# Nanobody interface with a nuclear transport factor 2 family protein

The target is a bacterial nuclear transport factor 2 family protein.

Target sequence: MTDMAAHQTLLAAVERYFDLMFDSDIDRFDRVFAPTAQLHGLRDQGLRMLTAAEYRHLLATNPSPQSKAAPRQQEILLIDFASPSQALAKVRVRIDLILYLDYLCFHLIDGEWLVTAKSFHVERRFADGG

Starting nanobody, numbered sequentially along the chain: EVQLVESGGGLVQAGGSLRLFCAASGFTIGPFLMAWLRQAPGKRREWVAYIFKDGVAFYADSVRDRFTISRDNAKNTVSLQMNSLKPEDTAIYFCAAPEKVTVDSLPPGADYDHWGQGTQVTVSS

Predicted starting complex, target first:
Amino acid sequence: MTDMAAHQTLLAAVERYFDLMFDSDIDRFDRVFAPTAQLHGLRDQGLRMLTAAEYRHLLATNPSPQSKAAPRQQEILLIDFASPSQALAKVRVRIDLILYLDYLCFHLIDGEWLVTAKSFHVERRFADGG
Amino acid sequence: EVQLVESGGGLVQAGGSLRLFCAASGFTIGPFLMAWLRQAPGKRREWVAYIFKDGVAFYADSVRDRFTISRDNAKNTVSLQMNSLKPEDTAIYFCAAPEKVTVDSLPPGADYDHWGQGTQVTVSS
């Protein structure tokens, strides 16, 4: 019973992450990311790291994929619980012209599953067709 | 054609200050995030600072509280005020911008589409 409930609440948290990646609605940012969260990934010009504050502001100051009528593409590849309060989700998510593979580290904090670390990988780039 | 041209580099004693400028032509910087990066001899290029279109700025830990990035959208320029310079700040400094206004235009150390030629800053001990 608790395993089913934990799985369902984590899946809901992943859906909040996908929604945020698509609509960039920063009013919901704190429902997705812990304030201490860090995002890391390799890009063509080296390792990137963003804090939650930097990422929030990136989302606030750029057009969302939704506002650009970008295709929405997302998939959960793996869910792995270390405990009732810590999990890893491997997901695929399209953000505008880039398809990412994300490792999302989730912790249950004050009753909510929040991303505390994101490791992203550029899986595919799409052509700028609009 | 998009061009970014840096200026203001030079030789300065440790503890001194320099102000770098980046002039943009071929596009209007207003809607874009703008960045400064640097590359020391034998080292990888590293992020220094970036500034969002609304003037909110972020800094690498190594330069926080010493450097200030600013933008002047009317003059189409970005600047980097560098105070309390250390020999470790010796590098070629580059101005950079993404080509698109999107949440994909990821800041620090990101894949910037447009780069300047760089300006040398040398800090003597």

All structures and binding effects here are computed predictions, not measurements.

## The CDR3 loop and its CDR2 flank

V103Y/G109N changes binder Val103, which rests against target Leu59, Asn62 and Pro65, and binder Gly109, which grazes target Arg48. Predicted recognition is poorer than in the parent, meaning the best design so far, here the starting nanobody. The mutant has no reliable pose. Tyrosine may be too large for the valine's site, but either substitution could be responsible.

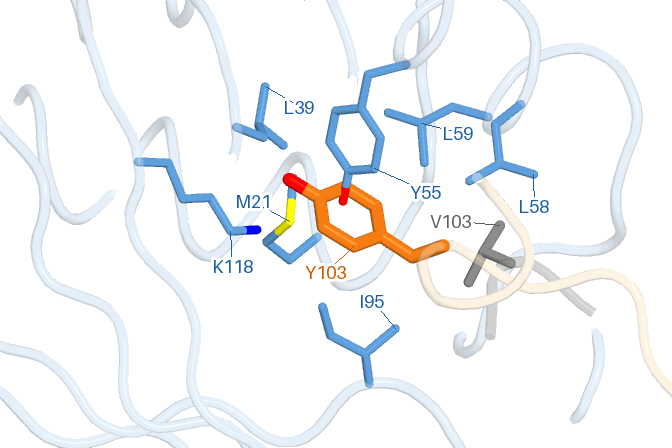
V103Y laid onto the parent's pose near target Tyr55, Leu58 and Leu59, with the old side chain gray, the new one orange and target residues blue. Only one of the repeated predictions is pictured each time, with dashes for its possible hydrogen bonds; the text counts only contacts that most of the models share.

F58M/Y112R replaces binder Phe58, which covers target Ala53, Glu54 and His57, and binder Tyr112, which only brushes target Gln45. Compared with the parent, it produces far looser predicted binding. The new contacts are uncertain, though a flexible methionine may cover the helix less well than a phenyl ring.

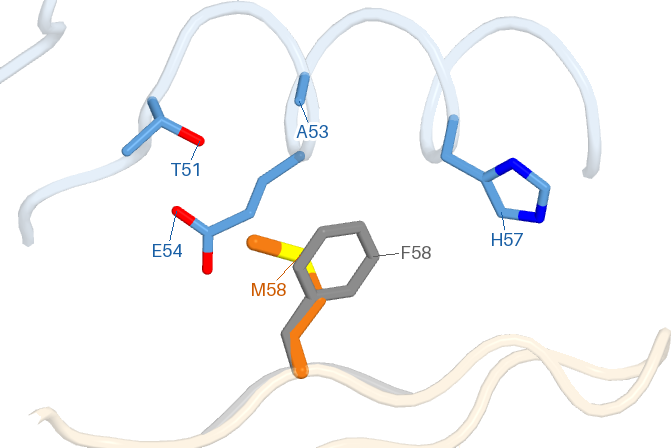
F58M laid onto the parent's pose beside target Ala53, Glu54 and His57.

D104E/P107L alters binder Asp104, lying against target Ile98 near the like-charged Asp96, and binder Pro107, which contacts target Leu58. The pair is roughly binding-neutral in the model, so the parent stays. In a shifted pose, Glu104 meets target Val122 and forms a salt bridge with Arg125, while Leu107 reaches target Gly41, Arg43 and Phe120. Losses may offset these gains: binder Thr102 gives up its backbone hydrogen bond to target Asn62, and binder Val103 leaves target Leu59 and Asn62.

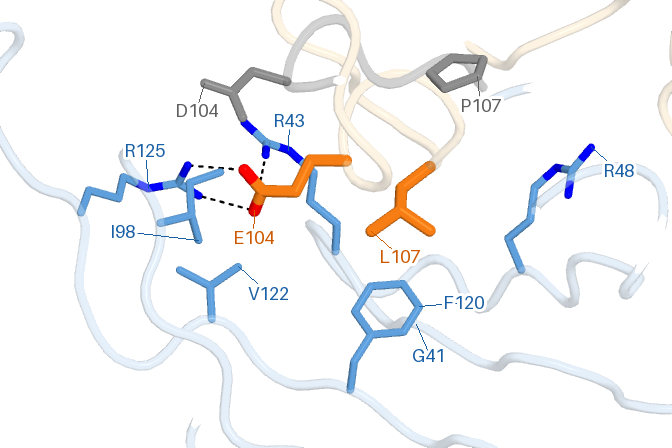
D104E/P107L near target Arg43, Phe120, Val122 and Arg125, with the parent laid onto the new pose.

## Around CDR3 positions 103 and 104

D104Y/L106F removes the binder's acid beside target Ile98 and enlarges binder Leu106, which lightly touches target Arg43, Arg48, Leu58 and Tyr100. Predicted affinity worsens sharply. No dependable pose emerges, so contacts cannot explain the loss or divide it between the substitutions.

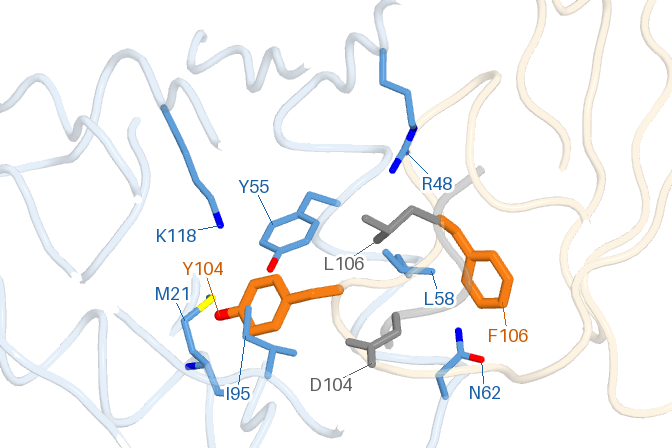
D104Y/L106F laid onto the parent's pose among target Arg48, Tyr55, Leu58 and Ile95.

D104Y/A110S pairs the same tyrosine with a change at binder Ala110, which skims target Gln45 and Arg48. Modelled recognition is far poorer than in the parent, and the placement is again uncertain. Suspicion falls on the shared D104Y, which swaps a small acid for a bulky ring, although it is not tested alone.

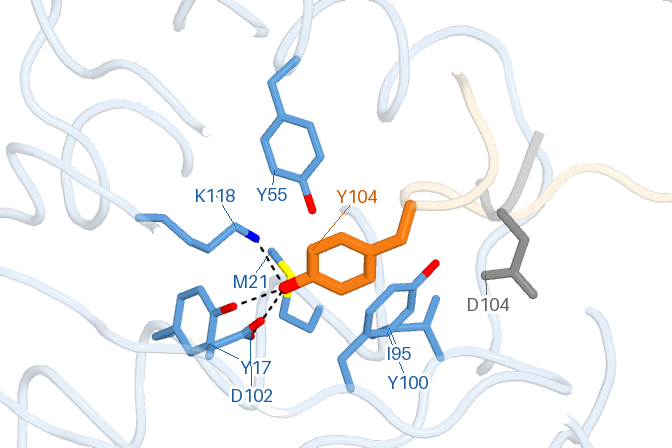
D104Y with target Tyr55, Ile95, Tyr100 and Lys118.

V56N/V103D replaces two binder valines, Val56 against target His57 and Val103 against target Leu59, Asn62 and Pro65. It produces much looser computed binding than the parent, with no trustworthy pose. Both sites lose a nonpolar side chain, and burying a charge at position 103 is probably costly.

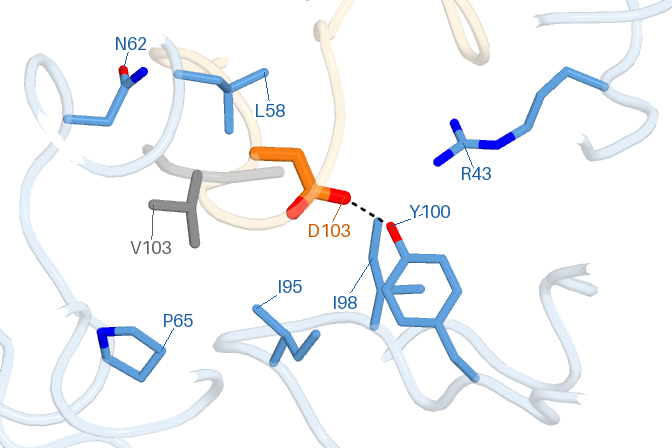
V103D with target Leu58, Asn62, Pro65 and Ile95.

## CDR2 on the target helix, with CDR3 alongside

Y50S/F52E changes binder Tyr50, hydrogen-bonded to target Glu54, and binder Phe52, seated on target His57, Leu58 and Thr61. Applied to the parent, it is predicted to strongly disfavor binding. The mutant cannot be placed reliably. Removing both rings likely strips packing from the helix, and the new acid may repel target Glu54.

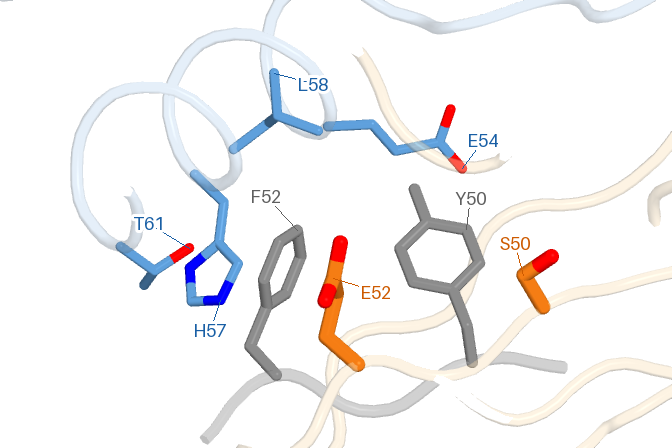
Y50S/F52E facing target Glu54, His57, Leu58 and Thr61.

V103G/D104Y removes the binder side chain resting on target Leu59, Asn62 and Pro65 and replaces the acid next to target Ile98. Expected affinity worsens. The pose is unresolved, but glycine offers no side chain for packing and may loosen the loop, on top of any cost from the tyrosine.

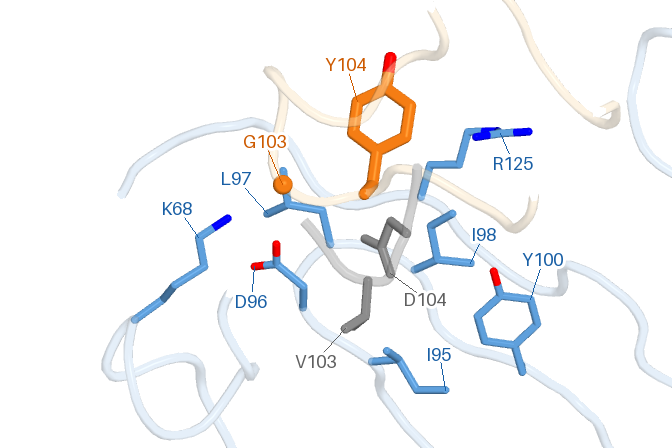
V103G/D104Y laid onto the parent's pose near target Ile95, Asp96, Ile98 and Tyr100.

K53F/P107I alters binder Lys53, which hydrogen-bonds to the backbone of target Thr61, and binder Pro107, against target Leu58. Predicted recognition is poorer than in the parent. Phe53 still touches target Thr61 but loses the bond, and the pose shifts, with Ile107 meeting target Arg48 and Phe120. Binder Asp104 gains salt bridges to target Arg43 and Arg125. These apparently do not compensate for binder Phe52, Thr102 and Val103 losing contacts with target Thr61, Asn62 and Leu59, respectively.

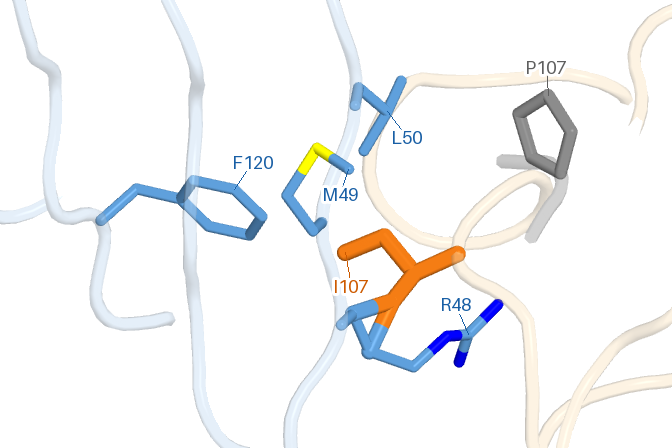
P107I near target Arg48, Leu50 and Phe120, with the parent laid onto the new pose.

Y50K/D111W replaces binder Tyr50, the partner of target Glu54, and binder Asp111, salt-bridged to target Arg43. Computed affinity drops steeply, and no credible pose results. Lysine could in principle pair with the glutamate, but losing both the tyrosine ring and an existing salt bridge may matter more.

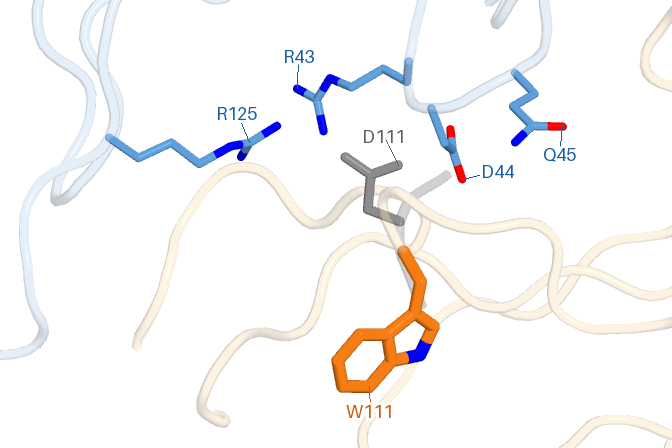
D111W with target Arg43, Asp44 and Gln45.

F52L/Y112Q shrinks binder Phe52, on target His57, Leu58 and Thr61, and binder Tyr112, in marginal contact with target Gln45. Modelled recognition is much poorer than in the parent. The geometry is uncertain, but position 52 is the likelier cause because it has more packing to lose.

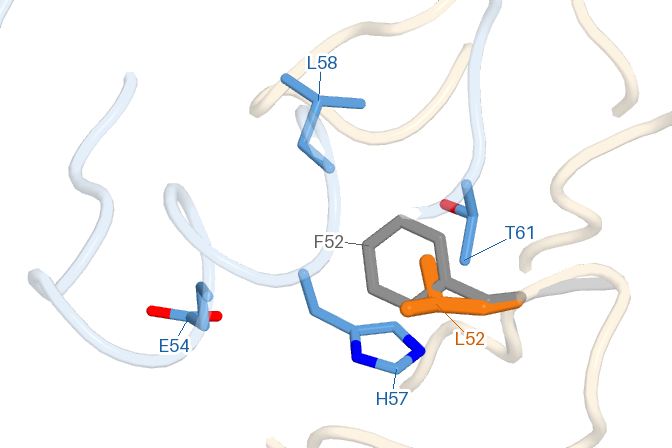
F52L laid onto the parent's pose against target His57, Leu58 and Thr61.

F52Y/P108E adds a hydroxyl to that same ring and replaces binder Pro108, which lies on target Leu50 and bonds through its backbone to target Arg48. It produces far looser predicted binding than the parent, without a reliable pose. The hydroxyl may not fit against the helix, or glutamate may suit the nonpolar leucine poorly.

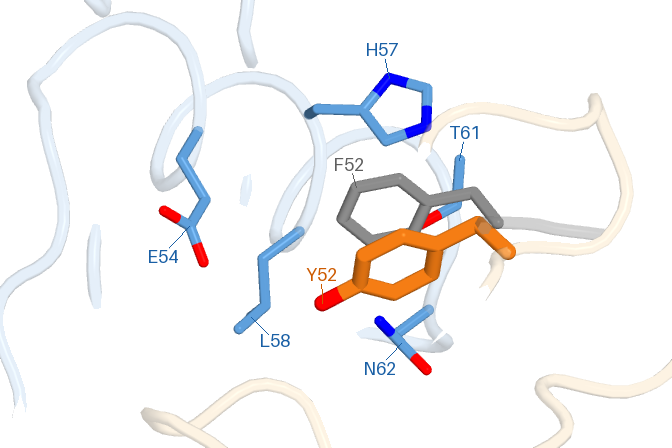
F52Y with target His57, Leu58, Thr61 and Asn62.

F58W/D104A enlarges binder Phe58, over target Ala53, Glu54 and His57, and trims binder Asp104, beside target Ile98. Applied to the parent, it heavily disfavors modelled binding, and new contacts cannot be assigned. Tryptophan may crowd the helix. Every mutant lacking an acid at position 104 also fares worse, suggesting that the charge is useful despite nearby target Asp96.

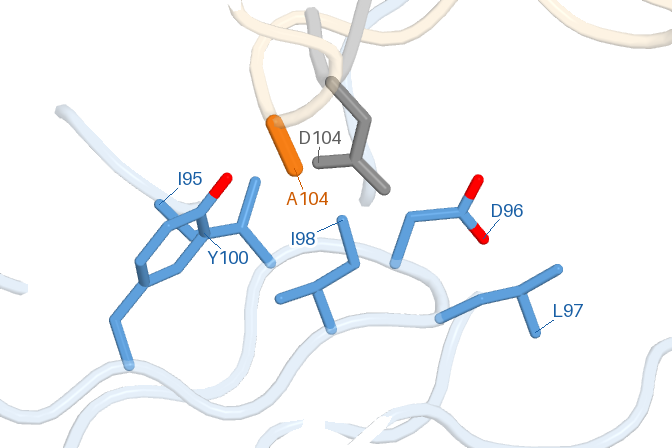
D104A with target Asp96, Ile98 and Tyr100.

## CDR3 from the target's loops to its strands

T102S/A110G removes a methyl group from each of two binder residues: Thr102, hydrogen-bonded to target Asn62 and Asp96, and Ala110, at the fringe of target Gln45 and Arg48. Predicted affinity improves, and this mutant becomes the parent. Both positions keep their contacts, while binder Leu106 gains packing against target Tyr55. Smaller residues may let the loop settle, though neither substitution can be credited alone.

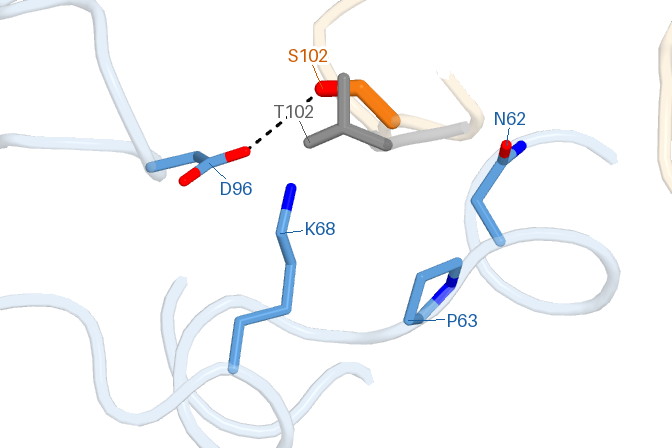
T102S with target Asn62, Pro63 and Asp96.

S105M/L106F changes binder Ser105, which scarcely reaches target Arg48 and Leu58, and binder Leu106, now against target Tyr55, Leu58 and Phe120 with a backbone bond to Arg48. It produces tighter predicted binding and is carried forward as the parent. Met105 takes over target Leu58 from binder Pro107, and Phe106 lies against target Arg43, Arg48, Leu50 and Phe120. Binder Asp104 and Asp111 gain salt bridges to target Arg43 and Arg48, respectively, and are no longer close to target acids.

Added nonpolar packing and better charge pairing plausibly both help. L106F also appears in the unfavorable D104Y/L106F mutant, so the accompanying residues seem to matter.

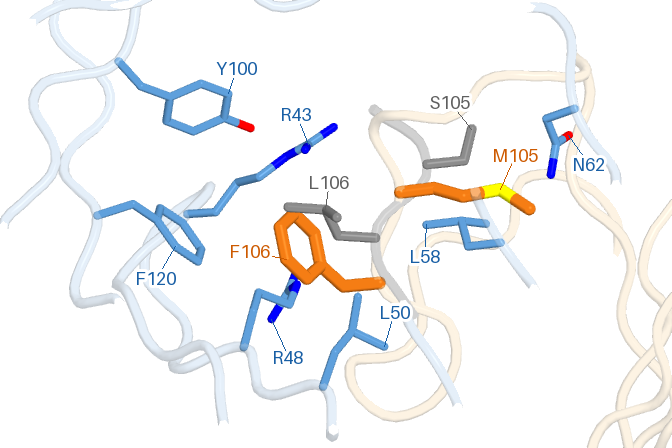
S105M/L106F among target Arg43, Arg48, Leu50, Leu58 and Phe120.

F106I/P108M replaces that newly placed binder ring and binder Pro108, on target Leu50. Applied to the parent, it is predicted to strongly disfavor binding and is not kept. Ile106 retains target Arg48 and Leu50 but misses Arg43 and Phe120, while Met108 lies against the two arginines. Also lost are the binder's Asp104 salt bridge, Met105 packing and Gly109 backbone bond to target Arg48. The ring and the rigid proline may together hold the loop in shape.

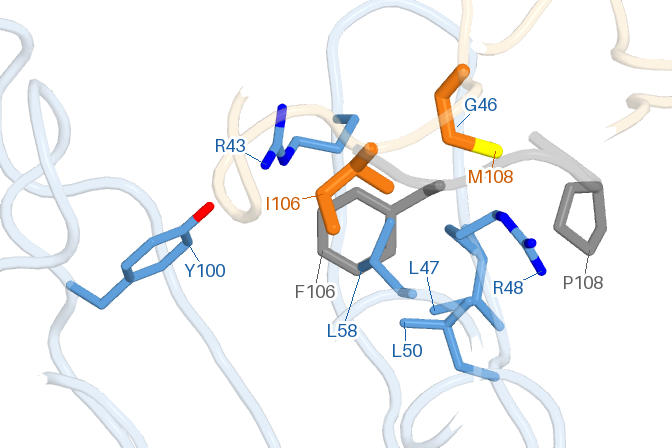
F106I/P108M with target Arg43, Arg48, Leu50 and Leu58.

## The whole interface

The best design carries T102S/S105M/L106F/A110G. Its predicted binding is far better than that of the starting nanobody, with moderate confidence in the modelled interface.

Final sequence: EVQLVESGGGLVQAGGSLRLFCAASGFTIGPFLMAWLRQAPGKRREWVAYIFKDGVAFYADSVRDRFTISRDNAKNTVSLQMNSLKPEDTAIYFCAAPEKVSVDMFPPGGDYDHWGQGTQVTVSS

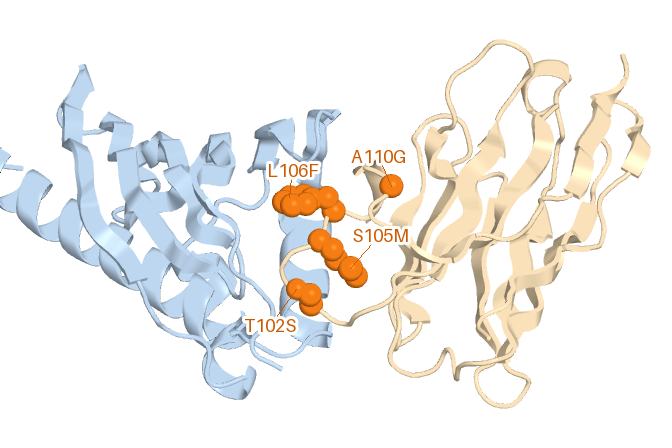
The final complex, with the target pale blue, the binder pale orange and the side chains that differ from the start as orange spheres.

On the target helix, the predictions favor leaving CDR2 intact. Binder Tyr50 bonds to target Glu54, binder Lys53 to the target Thr61 backbone, and binder Asp54 to target His57. The binder's Phe52, Val56 and Phe58 supply nonpolar cover.

In CDR3, they favor small residues at 102 and 110, a compact nonpolar Val103, and acids at 104 and 111 facing target Arg43 and Arg48. They also favor Met105 on target Leu58 together with an aromatic Phe106 against target Leu50 and Phe120, supported by binder Pro108 and Gly109.

They disfavor mutants that replace the CDR2 rings, put a bulky, charged or absent side chain at 103, remove the acid at 104, or replace Phe106 and Pro108 together. Because all substitutions come in pairs, these preferences for individual positions remain inferences.